Tuning a nanobody against KhpA

The starting design is a nanobody whose three CDR loops settle against a helix and the adjoining loop of KhpA, a bacterial RNA-binding protein. Nothing here was assayed: all structures and effects on binding are a model's predictions.

Target: MKDLLEFIITNLVSKPDAISIDEKSEDGNVDLILTVDPTDMGLIIGKNGQTIRAIRKLLTVRAIAENVRVNLQLVEPAGVTSTEVTSDK

Starting nanobody: QVQLQESGGGLVQAGGSLRLSCAASGTSRIVNLMGWYRQAPGKEREFVATISYLGRTNYADSVKGRFTISRDNAKNTVYLQMNSLKPEDTAVYYCAVRLLGSSRKNYWGQGTQVTVSS

Folding the sequences together gives this model.
């Protein structure tokens, strides 16, 4: 599952060197903790969260095939100010 | 383990072209990311270009429009076509690869010298 997430994110982002994925597996639960460059967070989330939901669905399909549960956690960037955001309308 | 063989460096006059190659061997894992970095004397290693398995490219601003990265997945080989070379492109160029499943670990080549004379 870590490999599936890594493949998707590496082919999606503009700064693939900043990708870090930590996996914690316990009692049939797999937690994937994804860090990306802050400038790529919008690509990962997508408009109205569409991209991150699709990624989570693919991970869930893979988790079913491996007979485990999966959770994807994005690490939020530090230092965000409300004004930085959001000329996107 | 993973072995990287770089080739194609050398001496060229300003305005000229070189094509670098780097072949990855010694692994059955997908080479998820391949790229080129360079280091001039007295400077830190800097990013030049990367290409993902599916072909997403990223370039440093200093080389956009002059350098083109490509890869051949059947050969696990990455190429850097360097056109309109300038003396400031003089550096040791390093191939770097990241295998699928090692999200923070890069494997590095030994480097190939590129010298651009004015």

Numbering is sequential along each chain. Residues below 30 belong to the target, and the rest to the binder unless stated otherwise. CDR1 lies over the target's Thr10 and Pro16, CDR2 spans Phe7 and Asn11 through Ser14, and CDR3 reaches Asp3, Glu6 and Asp17. Each variant is built on, and compared with, the best design so far, called the template.

Do N32L and R104S improve, impair or maintain binding? They likely improve it, the model says. In CDR1, Asn32 hydrogen-bonds to the target's Thr10, whereas leucine lies across Glu6, Phe7 and Thr10, plausibly a better match for the aromatic ring. In CDR3, position 104 gives up its contact with Ser20. Neither mutation can be credited alone, and both enter the template.

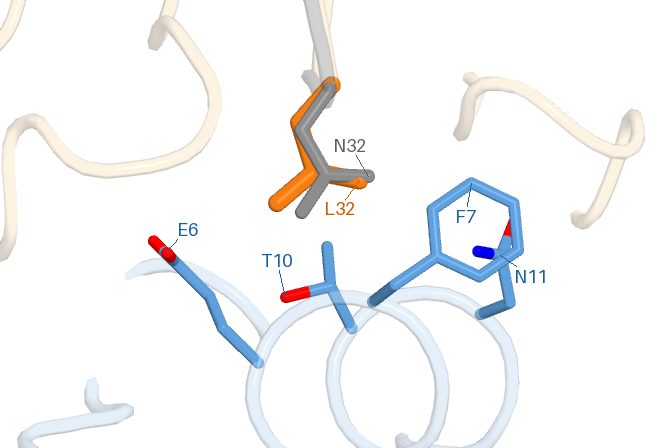
N32L beside the target's Glu6, Phe7, Thr10 and Asn11, with the old side chain gray, the new one orange and target residues blue. The close-ups each come from a single predicted structure, whose polar contacts are dashed; a bond that most other predictions lack is treated as absent in the text.

Do L33V and R98K give the target a stronger partner? Yes, a stronger one is predicted. Val33 touches Thr10 and Pro16 as leucine did. In CDR3, Arg98 was bonding to the backbone of Pro16; lysine instead forms a salt bridge with Asp17, which also gains a hydrogen bond from Asn106. That may outweigh the contacts lost between Leu32 and Thr10 and between Leu100 and Phe7. Both mutations are kept.

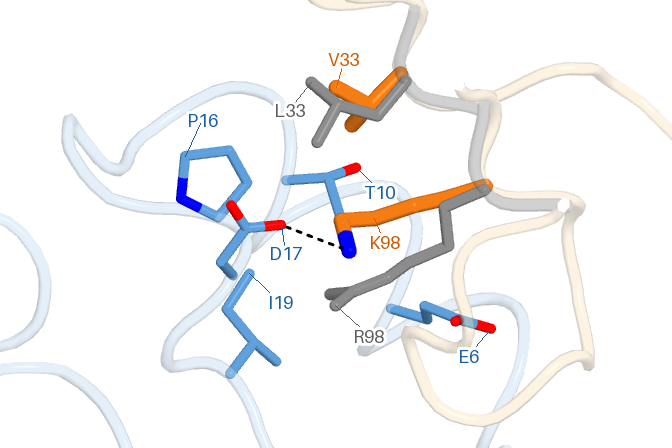
R98K and L33V near the target's Thr10, Pro16 and Asp17.

Will the reversions V33L and S104R let the binder engage more strongly? Yes, more strongly, by prediction. Leu33 keeps the same neighbors. Ser104 had come to bond with Glu6 and Ile19; arginine rests against both, salt-bridges Glu6, and hydrogen-bonds to Thr10 and the Pro16 backbone. Leu32 and Leu100 recover their lost contacts, though Arg56 loosens. Arginine's worth seems to depend on its surroundings. The new template is the starting design plus N32L and R98K.

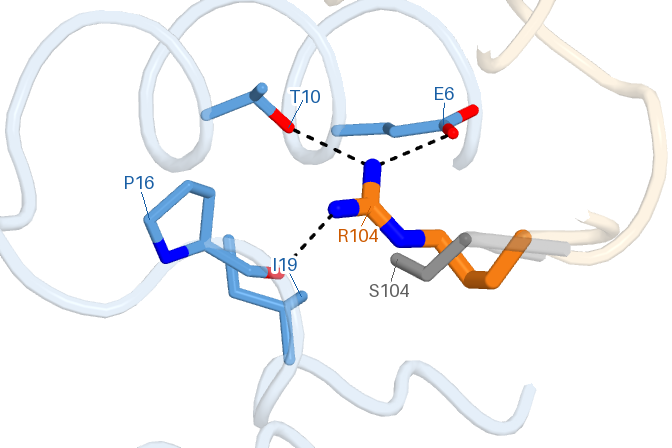
S104R among the target's Glu6, Thr10, Pro16 and Ile19.

Are Y53S and G101D affinity-enhancing, reducing or neutral? They are predicted to be strongly affinity-reducing. In CDR2, Ser53 bonds to Asn11 but lacks the ring that Tyr53 sets against Phe7. In CDR3, Asp101 only grazes Glu6, losing glycine's backbone hydrogen bond and bringing negative charge toward an acidic residue. Either could hurt, and the template stands.

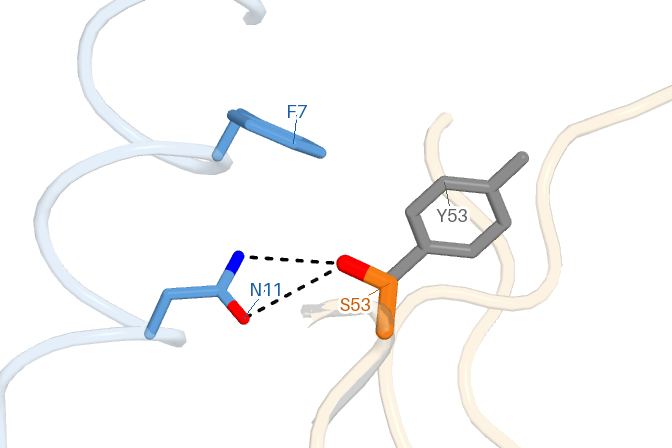
Y53S beside the target's Phe7 and Asn11.

What would you estimate for R56Q with L100Y? Modelled binding is likely impaired, and badly. Gln56 still touches Asn11 but drops arginine's bond to the Leu12 backbone. Tyr100 keeps Asp3 and Phe7 but loses Glu6. The Lys98 salt bridge and Gly101 backbone bond also vanish, suggesting that the larger ring displaces CDR3. Neither mutation is kept.

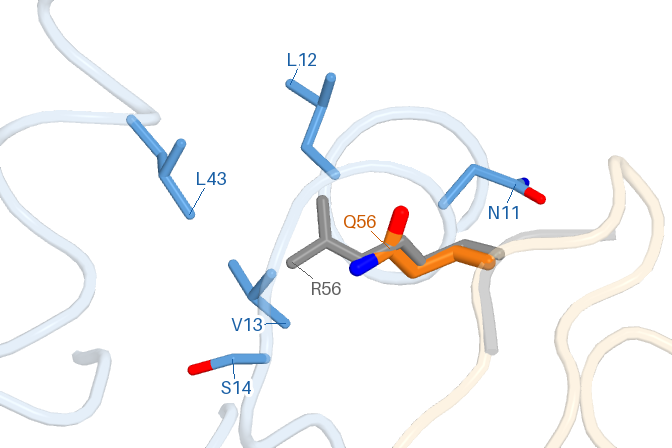
R56Q near the target's Asn11, Leu12, Val13 and Ser14.

Could you check whether L32Y and L54Y make a stronger partner? No, the prediction is a far weaker one. Both leucines contact Phe7, and Leu54 also meets Asn11. With tyrosines, the model cannot place the binder reliably, so crowding around Phe7 is only a guess. The leucines stay.

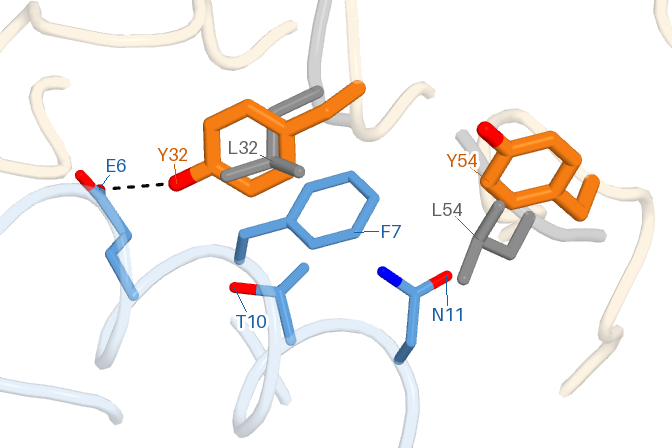
L32Y and L54Y with the target's Glu6, Phe7, Thr10 and Asn11.

Will S52T and K98R tighten the binder's hold? No, it is expected to engage far less strongly. In the template, Ser52 hydrogen-bonds to Asn11 and Lys98 pairs with Asp17, but this variant has no dependable placement. Earlier designs accommodated Arg98, so threonine's extra methyl is a suspect, though contacts cannot settle it. The template is unchanged.

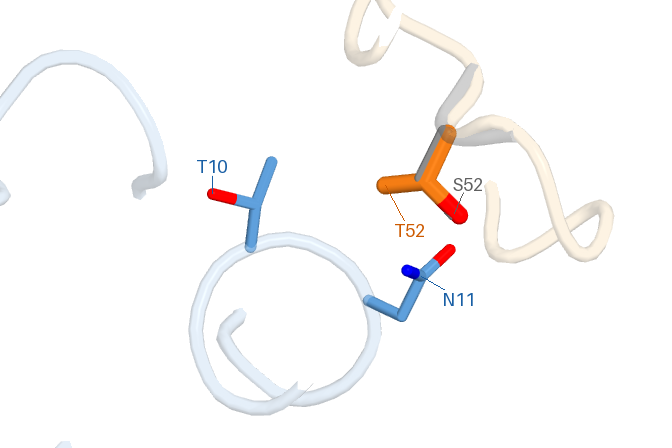
S52T near the target's Thr10 and Asn11, with the variant laid onto the earlier design's pose.

How would you categorise Y53F with N58D? Affinity-reducing, according to the model. Phe53 preserves tyrosine's contact with Phe7 and its backbone bond to Asn11. Further along CDR2, Asn58 bonds to the Val13 backbone and touches Ser14, while aspartate merely brushes Ser14 and Lys15. Its side chain cannot donate a hydrogen bond, which may explain the decline even though Arg56 takes over at Val13. Both are dropped.

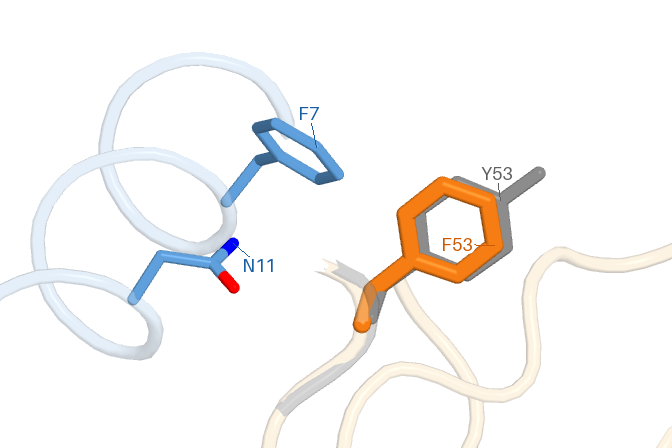
Y53F beside the target's Phe7 and Asn11.

Do L54N and R104M help, harm or maintain binding? They likely harm it severely in the model. Asn54 hardly reaches Phe7 or Asn11, where leucine sat closely. Met104 still lies against Glu6 and Ile19 but loses arginine's salt bridge and hydrogen bonds. Lys98 loses its bridge too, and new bonds from Ser103 to Lys2 and Glu6 apparently cannot compensate. We keep the template.

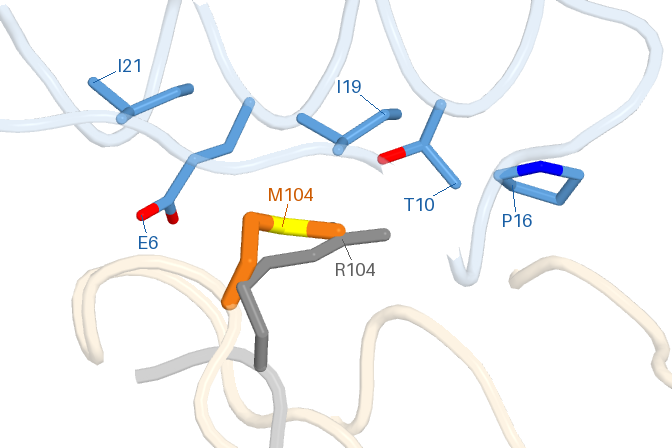
R104M among the target's Glu6, Thr10, Pro16 and Ile19.

Would L100K and G101R offer the target a stronger partner? No, a much weaker one is predicted. Positive charges might seem suited to Asp3 and Glu6, yet no trustworthy complex emerges. Leu100's nonpolar contact with Phe7 and Gly101's close approach to Glu6 may matter more than charge. Neither mutation goes forward.

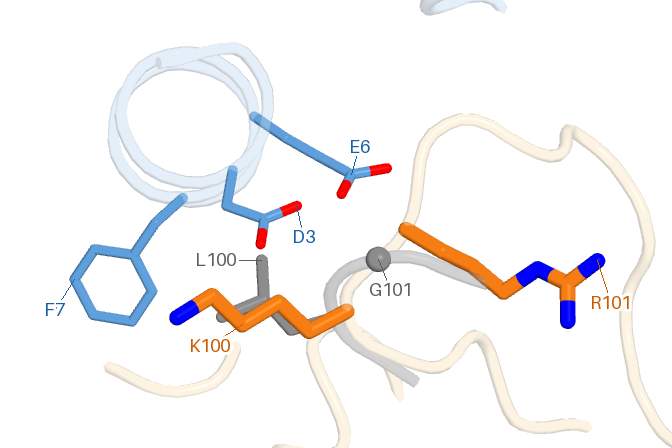
L100K and G101R near the target's Asp3, Glu6 and Phe7.

Will L54T and G101Q make the binder engage more strongly? No, far less strongly, the model predicts. Threonine shortens the side chain that covered Phe7 and Asn11, and glutamine adds bulk where the backbone bonded to Glu6. The placement is too uncertain to show which matters, and the template holds.

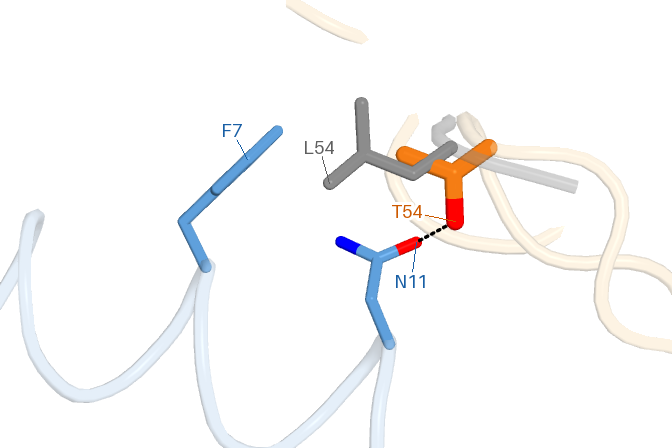
L54T beside the target's Phe7 and Asn11.

Which category fits N58S with S103D? The computed answer is affinity-enhancing. Ser58 bonds to the Ser14 backbone in place of asparagine's bond to Val13, and Arg56 shifts from Leu12 toward Val13 and Ser14. In CDR3, Ser103 had no lasting contact, but aspartate forms a salt bridge with Lys2, plausibly adding an anchor at the start of the helix. The pair shares the credit and joins the template.

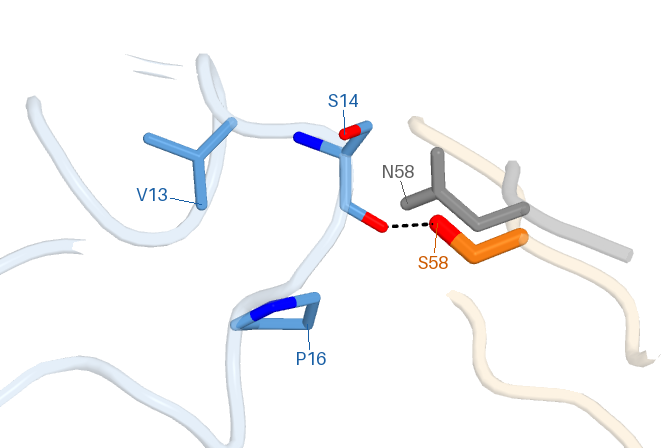
N58S near the target's Val13, Ser14 and Pro16.

What is your estimate for L32D with L33M? Predicted binding is likely impaired, by a wide margin. Asp32 hydrogen-bonds to Thr10 but abandons leucine's contact with Phe7 and sits near the like-charged Glu6. Met33 keeps Pro16 and loses Thr10, while Arg104 lets go of Thr10 and Ile19. Repulsion and poorer packing probably combine, and both leucines remain.

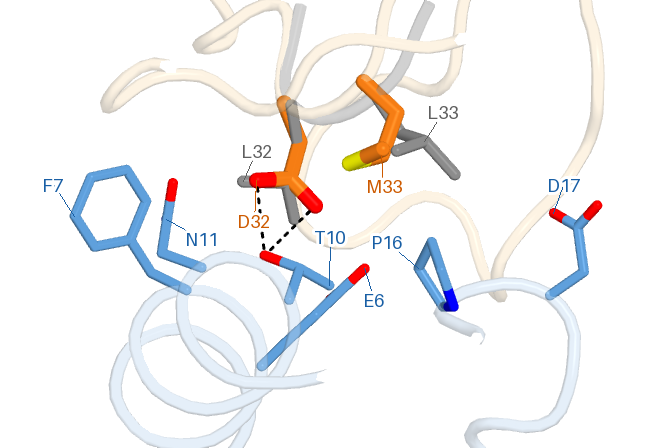
L32D and L33M with the target's Glu6, Phe7, Thr10 and Pro16.

Could you check whether I30L and S52A yield a stronger partner? No, a roughly equivalent one is expected. In CDR1, Leu30 reaches Phe7, where isoleucine made no regular contact. Ala52 loses serine's hydrogen bond to Asn11 but nestles against Thr10 and Asn11. Set beside the threonine variant, this suggests that small size matters more here than the hydroxyl. The template stays.

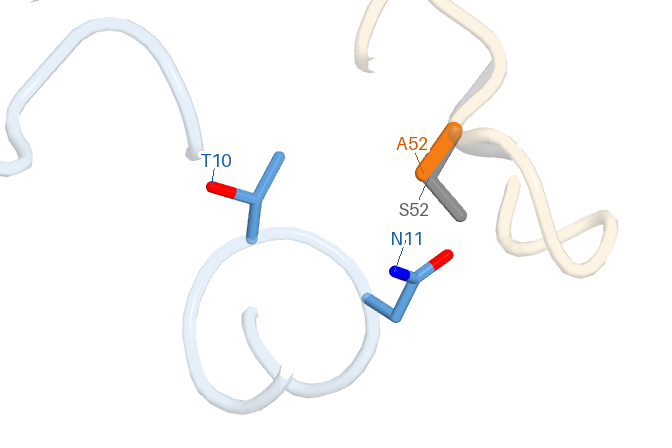
S52A beside the target's Thr10 and Asn11.

Will L32R and G101N strengthen engagement? No, it is predicted to be much weaker. Arg32 salt-bridges Glu6 and bonds to Thr10 but leaves Phe7, while Arg104 loses its own bridge to Glu6. The arginines may be competing for one carboxylate. Asn101 retains glycine's backbone bond, so replacing glycine need not break it. Neither mutation is adopted.

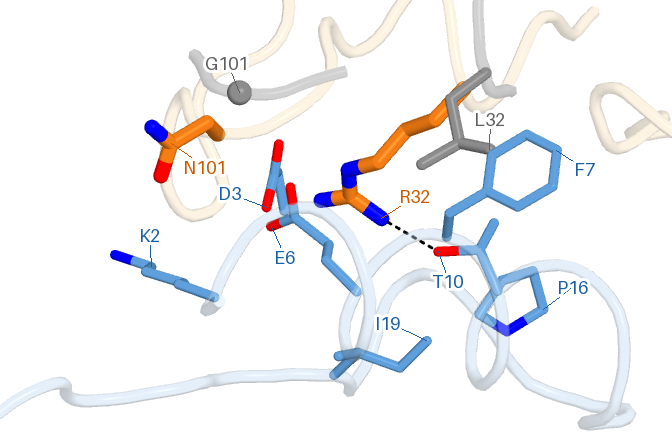
L32R and G101N near the target's Glu6, Phe7 and Thr10.

Where would you class I30L with S102E? About affinity-neutral, by prediction. Leu30 again gains contact with Phe7, while position 102 in CDR3 stays clear of the target as either serine or glutamate. An added contact evidently need not bring a benefit, and the template is retained.

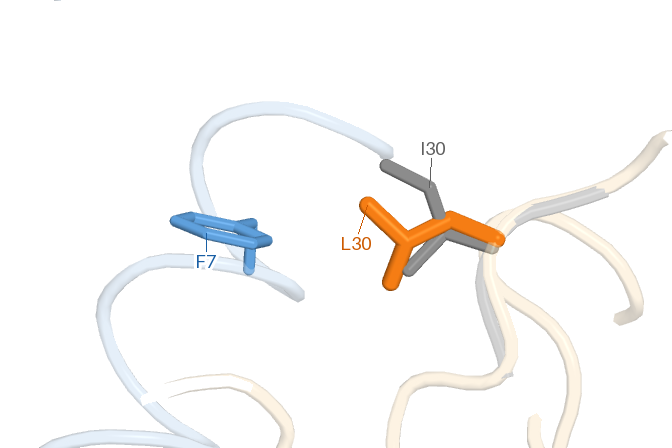
I30L beside the target's Phe7.

The best design overall carries N32L, N58S, R98K and S103D. It is predicted to bind far better than the start, with a confidently modelled interface.

Final nanobody: QVQLQESGGGLVQAGGSLRLSCAASGTSRIVLLMGWYRQAPGKEREFVATISYLGRTSYADSVKGRFTISRDNAKNTVYLQMNSLKPEDTAVYYCAVKLLGSDRKNYWGQGTQVTVSS

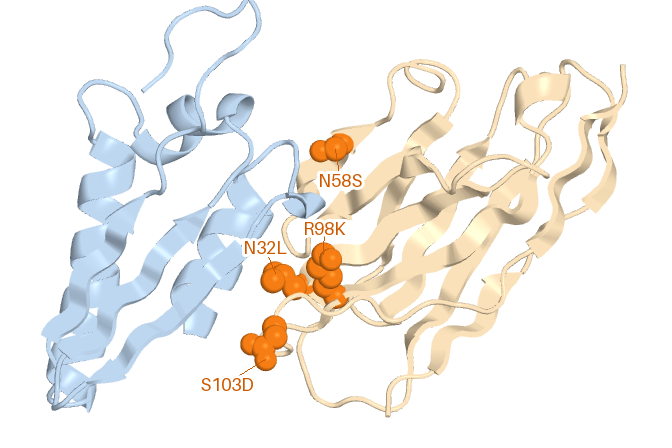
The final complex, with the target pale blue, the binder pale orange and side chains that differ from the start as orange spheres.

So what does KhpA want? Since mutations came in pairs, preferences at single positions are inferences. The predictions favor nonpolar cover for the target's Phe7, from the binder's Leu32, Leu54 and Leu100 and a ring at 53, with Leu33 over Thr10 and Pro16. They favor a small residue at 52 beside Asn11, and hydrogen-bond donors, Arg56 and Ser58, along the backbone of Val13 and Ser14. Around this center, they favor charges with separate partners: Lys98 for Asp17, which framework Tyr37 also bonds, Arg104 for Glu6, and Asp103 for Lys2.

They disfavor swapping the leucines around Phe7 for polar, charged or bulky aromatic residues, placing an acid beside Glu6, and replacing Gly101, since every variant that did so fared far worse. Positions 30 and 102 appear tolerant of the changes tried, but offer no predicted gain.